The target is a VOC domain-containing protein.

Target sequence: MSRVQLALNVADLEGSVAFYAKLFGTEPAKRRPGYANFAITEPPLKLVLIEGEPGQDTRLDHLGVEVTTTDQVTAATERLREAGLATFEENDTSCCYALQDKVWVHGPGREPWEVYVVKAEADALGKGPAPAEGCCAEDQPTRKW

Starting minibinder sequence: GGDSDDEDFEEFLEEAMKNSPAFGKLAKRIMDAAKSFAKFGNPEEWEQIMKTLKKFMKRMYKFLMEQKG

A model of the two together, with the target as the first chain:
Amino acid sequence: MSRVQLALNVADLEGSVAFYAKLFGTEPAKRRPGYANFAITEPPLKLVLIEGEPGQDTRLDHLGVEVTTTDQVTAATERLREAGLATFEENDTSCCYALQDKVWVHGPGREPWEVYVVKAEADALGKGPAPAEGCCAEDQPTRKW
Amino acid sequence: GGDSDDEDFEEFLEEAMKNSPAFGKLAKRIMDAAKSFAKFGNPEEWEQIMKTLKKFMKRMYKFLMEQKG
Repeated sequence: MSRVQLALNVADLEGSVAFYAKLFGTEPAKRRPGYANFAITEPPLKLVLIEGEPGQDTRLDHLGVEVTTTDQVTAATERLREAGLATFEENDTSCCYALQDKVWVHGPGREPWEVYVVKAEADALGKGPAPAEGCCAEDQPTRKW
Repeated sequence: GGDSDDEDFEEFLEEAMKNSPAFGKLAKRIMDAAKSFAKFGNPEEWEQIMKTLKKFMKRMYKFLMEQKG
């Protein structure tokens, strides 16, 4: 079963981590400078927090759907193309401790959507082929793709 | 059934926008983005995704309102 990913841009990352840890009764699954995520089981949601500029209201950074097979990513890409949307594919991309296949599209509000599968956990994080730090959830506010 | 969940959630968004405009704008943005993706997915998976997002936003709003002061 797929799992929705919700990525939020937040002004106060530490405060946001504390808030969501209280709300869901769980600790973050990953923390990095400027980045955290939660694997929430009820409801089943991957919540991503990306640090933004101080003083800004929390806003939607992007949405996603995590699927379990590459075939599901391919099928999603085909459906999106048949619907007339521009797609951007990345296959066998290694970033943020994971090997992934994914497709990106933009909705009418210009929010990016990704449909992705994690194929393997990467043992090393570092200077792999990722275009910059945070390709996994785009730790920086600048667009890379 | 049917469309009652959508109508209830629209009422929720109106109340949220009134009582917490920053949260209400975020919640509306999330729902608008999610709806724009609806026709591209499996209908049953889509329904579960929408339920998840609605549950998340309702729990967050309730928690925010309980933090009044």

No experiment stands behind the structures or binding outcomes described here; all are computed predictions.

Problem: Is predicted binding to the target worse or better with the binder swap F9M?

Solution: Better. Neither Phe9 nor Met9, in the binder's first helix, makes lasting contact with the target, so the interface does not explain the gain. This mutant becomes the working design, the best so far and the one on which new swaps are made.

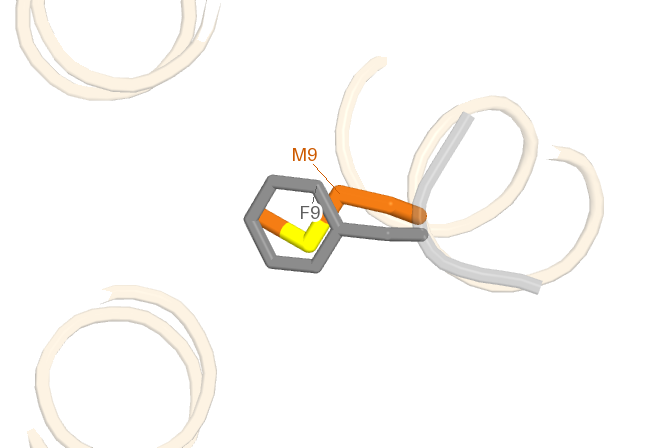
F9M is shown with the old side chain gray and the new one orange; target residues, otherwise blue, are too distant to appear. Dashes in these pictures mark polar contacts in a single prediction; only those that persist from model to model count as bonds in the text.

Problem: Is the L26Q mutant expected to bind more tightly than the working design?

Solution: No, far less tightly. Leu26, in the binder's second helix, rests against the target's Thr58, Arg59 and Leu60. With Gln26, the binder cannot be placed reliably on the target, so its contacts are unknown. A polar amide probably suits this spot poorly compared with leucine's hydrocarbon. Leu26 stays.

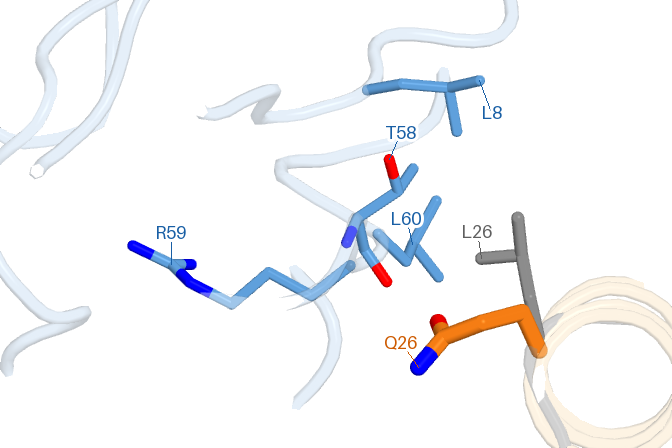
L26Q is overlaid on the earlier design's pose, beside target Leu8, Thr58, Arg59 and Leu60.

Problem: Where does the F37Y mutant land in predicted binding relative to the working design?

Solution: Below it. Phe37, in the binder's second helix, lies against target Val105, Gly107 and Trp113. Tyr37 keeps Trp113 but trades the others for Val65. The binder's Phe40 also loses target Ala83 and Pro108, and its Trp46 loses target Trp113. The added hydroxyl seems to shift the ring and unsettle its neighbours in this nonpolar patch. The swap is dropped.

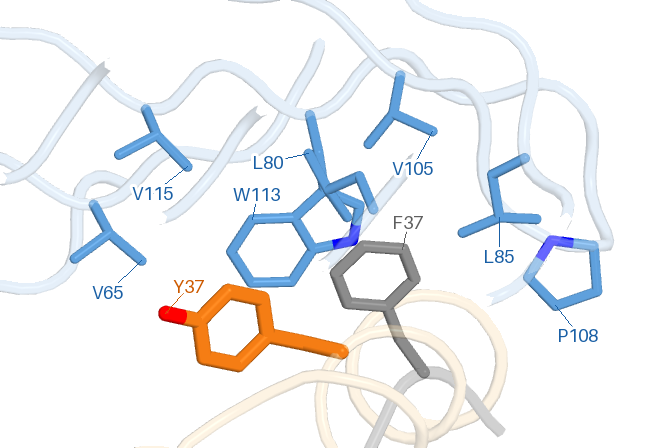
F37Y is shown among target residues including Val65, Val105, Pro108 and Trp113.

Problem: Is modelled binding preserved, improved or reduced following F56Y?

Solution: Reduced. Phe56, in the binder's third helix, nestles among target Leu6, Tyr20, Phe24, Leu45 and Leu47. Tyr56 adds a hydrogen bond to Tyr20 but loses Leu47, and farther off, the binder's Arg29 loses its salt bridge to target Glu111. The new bond may not repay the cost of fitting a hydroxyl into so greasy a pocket. Phe56 is retained.

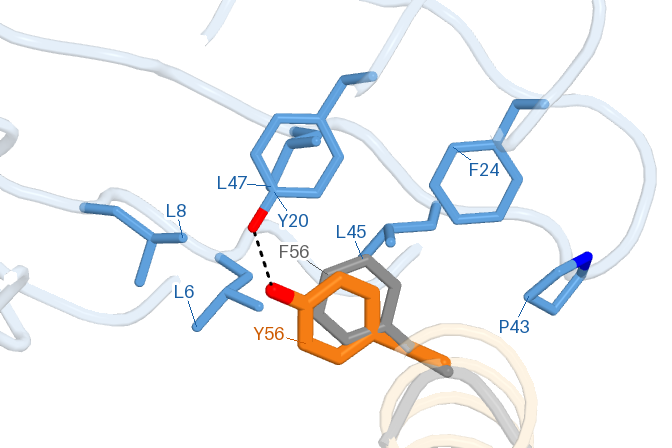
F56Y appears with target residues including Leu6, Tyr20, Phe24, Leu45 and Leu47.

Problem: Could F40M boost the binder's affinity for the target?

Solution: No, it is predicted to reduce binding. Phe40, in the binder's second helix, covers target Ala83, Leu85 and Pro108, while its backbone hydrogen-bonds to target Arg79. Met40 gives these up and meets target Leu80 instead. Methionine is also hydrophobic, but a slim, flexible chain probably cannot span this surface as a flat ring does. Phe40 stays.

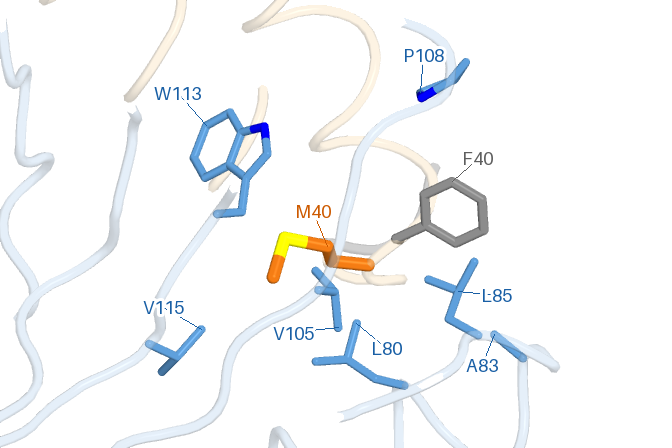
F40M is drawn with nearby target residues, among them Leu80, Ala83, Leu85 and Pro108.

Problem: Does the I49L mutant enhance computed binding?

Solution: No, it reduces it. Ile49, in the binder's third helix, touches target Val4. Leu49 keeps that contact and reaches target Trp113, and the binder's Glu45 gains a salt bridge to target Arg79. However, the binder's Trp46, Phe37 and Phe40 lose target Trp113, Val105 and Pro108, respectively. Moving the side chain's branch point may crowd this aromatic cluster, costing more than the new contacts return. Ile49 remains.

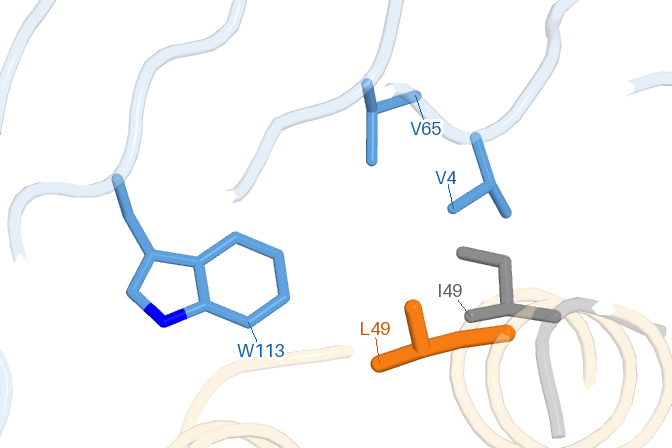
I49L is shown beside target Val4, Val65 and Trp113.

Problem: Is predicted binding worse or better with R29S?

Solution: Worse. Arg29, in the binder's second helix, leans on target Leu60, hydrogen-bonds to the backbone of target Gly109 and forms a salt bridge with target Glu111. Ser29 only grazes Leu60. Short and uncharged, serine apparently replaces neither arginine's nonpolar stem nor its positive tip. The working design keeps Arg29.

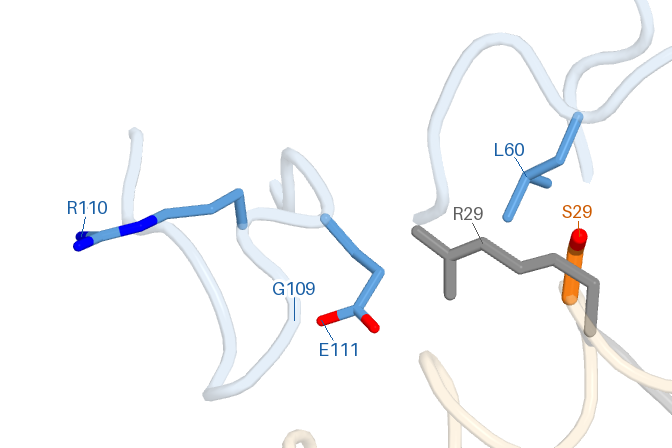
R29S is shown with target Leu60, Gly109, Arg110 and Glu111.

Problem: Is the E45H mutant predicted to bind more tightly than the working design?

Solution: No, less tightly. Glu45, in the binder's third helix, hydrogen-bonds to target Ser2, which His45 hardly reaches. The backbone bond from binder Phe40 to target Arg79 also disappears. A flexible carboxylate is plausibly a better partner for Ser2 than histidine's shorter, stiffer side chain. Glu45 stays.

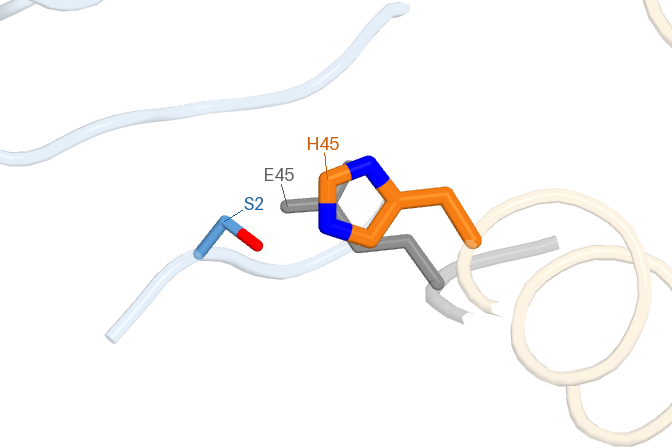
E45H appears next to target Ser2.

Problem: Where do the predictions put the F40Y mutant relative to the working design?

Solution: About on par. The binder's Tyr40 still covers target Ala83 and Leu85, though it lacks Phe40's contact with target Pro108 and backbone bond to target Arg79. Set beside F40M, this suggests that an aromatic ring over Ala83 and Leu85 matters more than those other interactions. With no clear gain, Phe40 is kept.

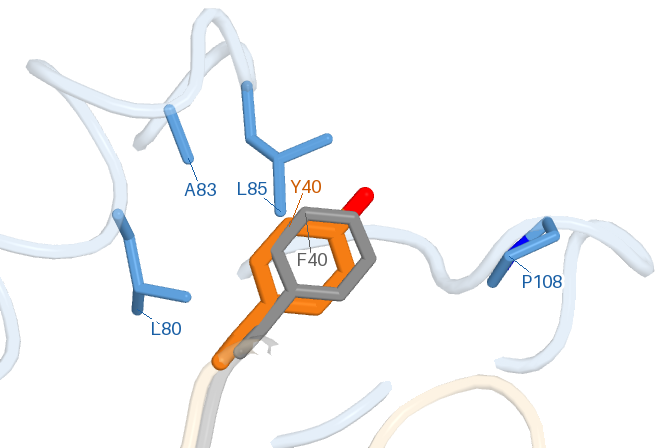
F40Y is drawn with target Leu80, Ala83, Leu85 and Pro108.

Problem: Is computed binding preserved, improved or reduced following A34V?

Solution: Reduced. Ala34, in the binder's second helix, touches target Trp113, and so does Val34. The binder's Phe37 gains target Leu85 and its Leu53 gains target Leu6, while its Phe40 loses the bond to target Arg79. These contacts do not readily explain the result, since F40Y loses that same bond at no evident cost. Valine's greater bulk or weaker preference for helices could be responsible. Ala34 remains.

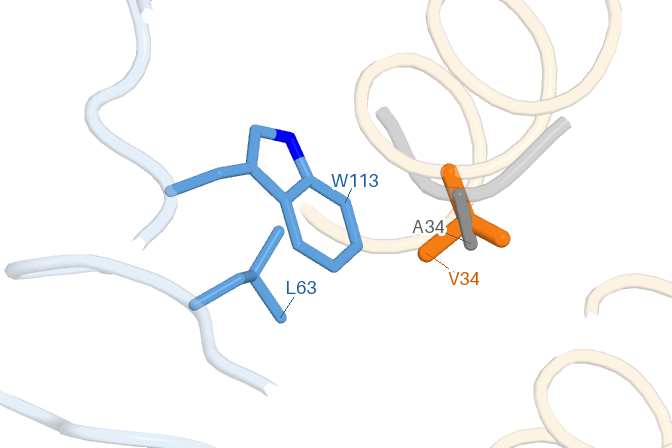
A34V is shown beside target Leu63 and Trp113.

Problem: Could L26I strengthen the binder's hold on the target?

Solution: No, it is expected to weaken it. The binder's Ile26 keeps Leu26's contacts with target Arg59 and Leu60 but misses Thr58. Elsewhere, binder Phe37 exchanges target Gly107 for Leu80, and binder Phe56 loses target Tyr20. Taken with L26Q, this suggests that the site needs leucine's shape as well as its nonpolar character. The swap is discarded.

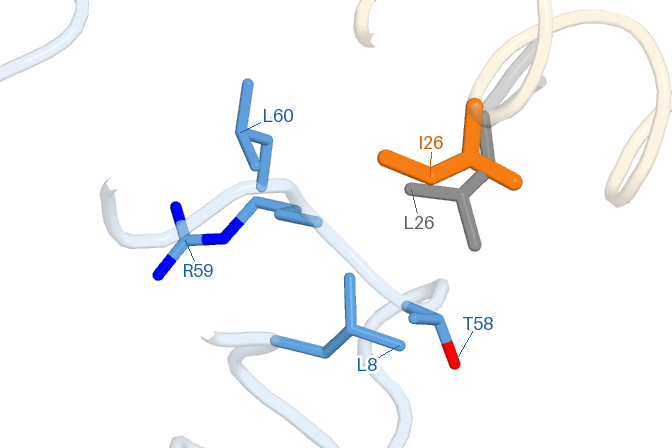
L26I appears with target Leu8, Thr58, Arg59 and Leu60.

Problem: Does the R29K mutant enhance predicted binding?

Solution: No, it reduces it. The binder's Lys29 still lies along target Leu60, but it makes neither arginine's hydrogen bond to target Gly109 nor its salt bridge to target Glu111. Positive charge alone appears insufficient: arginine's longer reach and broad guanidinium group probably let it engage partners that lysine misses. Arg29 is retained.

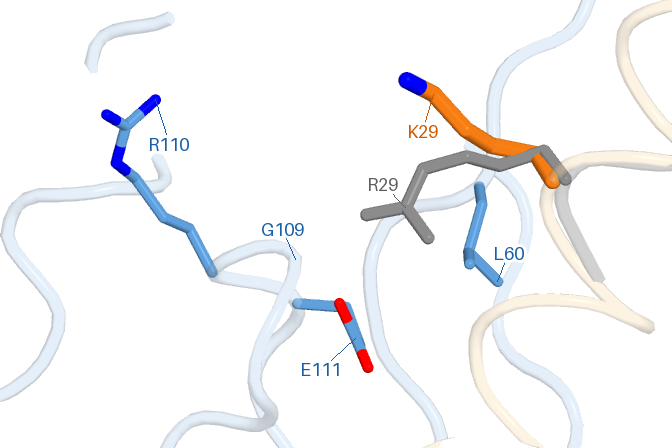
R29K is drawn near target Leu60, Gly109, Arg110 and Glu111.

Problem: Is modelled binding worse or better with R29D?

Solution: Worse. The binder's Asp29 merely brushes target Leu60 and loses arginine's links to target Gly109 and Glu111. Packing also shifts elsewhere, with binder Leu53 gaining target Leu6 and Leu63, and binder Trp46 losing target Trp113. Aspartate may be repelled by Glu111, but because serine and lysine also fall short, the missing arginine interactions are the simpler explanation. The swap is dropped.

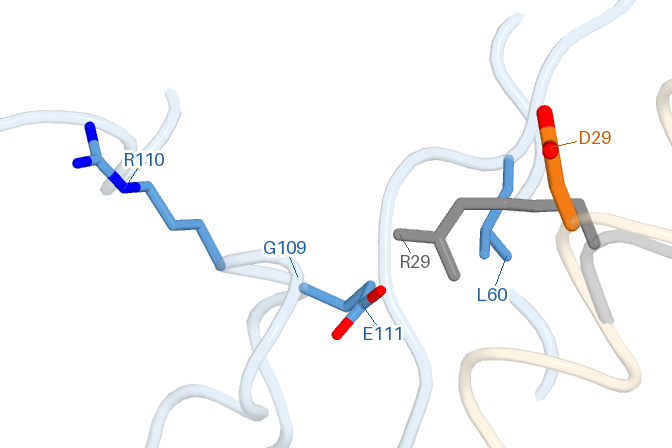
R29D is shown alongside target Leu60, Gly109, Arg110 and Glu111.

Problem: Is the K55V mutant expected to bind more tightly than the working design?

Solution: Yes, more tightly. Lys55, in the binder's third helix, forms a salt bridge with target Glu42 and rests on target Pro43. Val55 keeps only the proline contact, so the contacts alone do not explain the gain. Perhaps a compact nonpolar group suits the proline ring, while the salt bridge, competing with water, is worth little. The working design now carries both F9M and K55V.

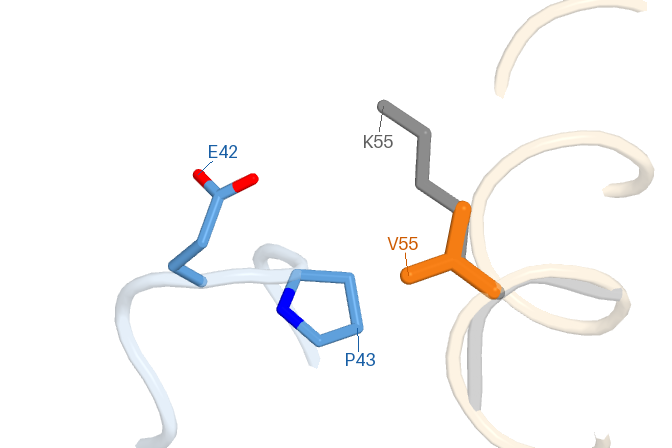
K55V appears beside target Glu42 and Pro43.

Problem: With Val55 now in the binder, where does F37Y land in predicted binding relative to the working design?

Solution: Below it. The binder's Tyr37 again keeps target Trp113 and trades Val105 and Gly107 for Val65. Binder Ala33 gains a backbone hydrogen bond to Trp113, but binder Trp46 once more loses contact with that residue. The same shift in both backgrounds supports the idea that the hydroxyl fits poorly here. Phe37 stays.

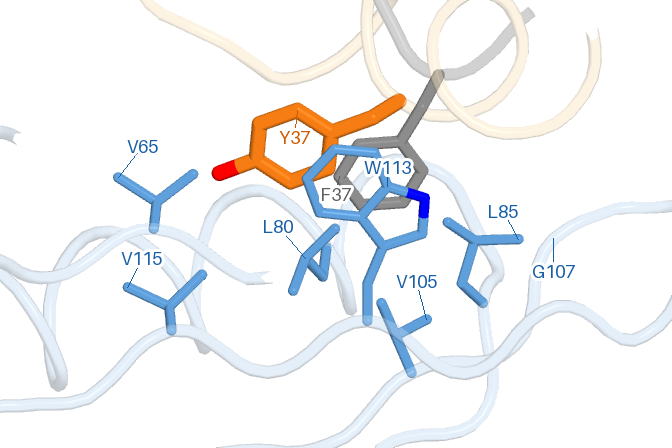
F37Y is drawn with target residues including Val65, Val105, Gly107 and Trp113.

Problem: Is predicted binding preserved, improved or reduced following R29Q?

Solution: Greatly reduced. In the current working design, Arg29 touches target Leu60 and pairs with target Glu111. Gln29 keeps the Leu60 contact and hydrogen-bonds to its backbone, while binder Ser36 picks up a hydrogen bond to Glu111. These bonds apparently cannot replace the salt bridge, although the contacts leave the size of the drop unexplained. Arg29 remains.

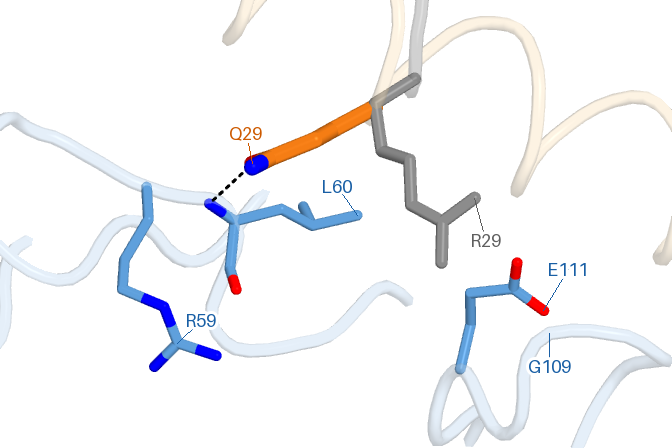
R29Q is shown with target Arg59, Leu60, Gly109 and Glu111.

Problem: Could F37L boost the binder's affinity for the target?

Solution: No, it is predicted to reduce binding sharply. The binder's Leu37 retains Phe37's contacts with target Gly107 and Trp113 but no longer reaches Val105. Leucine probably underfills the pocket, and it offers no aromatic face to Trp113. Together with the tyrosine mutants, this points to a close fit for an unsubstituted phenyl ring. Phe37 is kept.

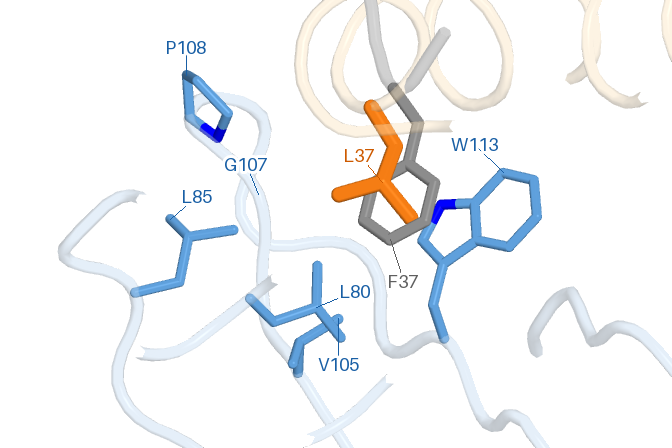
F37L appears among target residues including Val105, Gly107 and Trp113.

The best design overall carries F9M and K55V. It is predicted to bind far better than the starting design, and its interface is modelled with confidence.

Final sequence: GGDSDDEDMEEFLEEAMKNSPAFGKLAKRIMDAAKSFAKFGNPEEWEQIMKTLKVFMKRMYKFLMEQKG

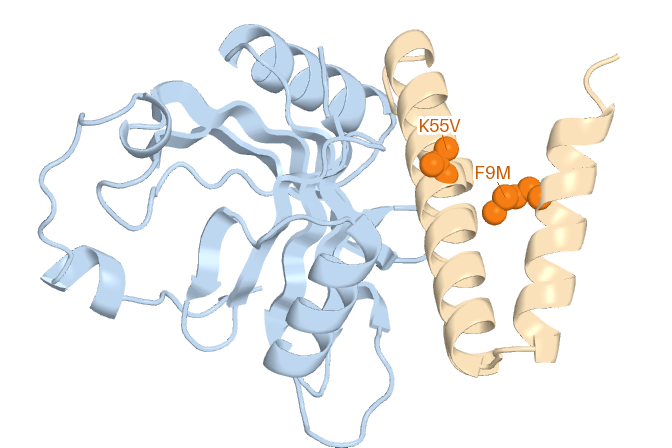
The whole final complex is shown with the target pale blue, the binder pale orange and the side chains changed by F9M and K55V as orange spheres.

For this target, the predictions favor a binder that presents a closely fitted, mostly hydrophobic face from its second and third helices. On the second helix, they favor Leu26 against target Thr58 to Leu60, small Ala34 beside target Trp113, and Phe37 against target Val105, Gly107 and Trp113. Binder position 40 does best with an aromatic ring, either phenylalanine or tyrosine, over target Ala83 and Leu85. At position 29, arginine reaching target Glu111 outperforms every replacement tried, even lysine.

On the binder's third helix, the predictions favor Glu45 near target Ser2, Ile49 on target Val4, valine over lysine at position 55 beside target Pro43, and Phe56 among target Leu6, Tyr20, Phe24 and Leu45. The binder's Ile30, Trp46, Thr52, Arg59, Met60, Phe63 and Leu64 also line the modelled interface, but their preferences are untested. Away from the interface, Met9 is favored for reasons the contacts do not reveal.

The predictions disfavor adding hydroxyls to the binder's Phe37 or Phe56, placing a polar amide at position 26, removing the rings at 37 or 40, enlarging Ala34 to valine, and interchanging leucine and isoleucine at 26 or 49. At these positions, side-chain shape appears to count along with chemical class, and an added hydrogen bond is no assurance of better predicted binding if the surrounding fit suffers.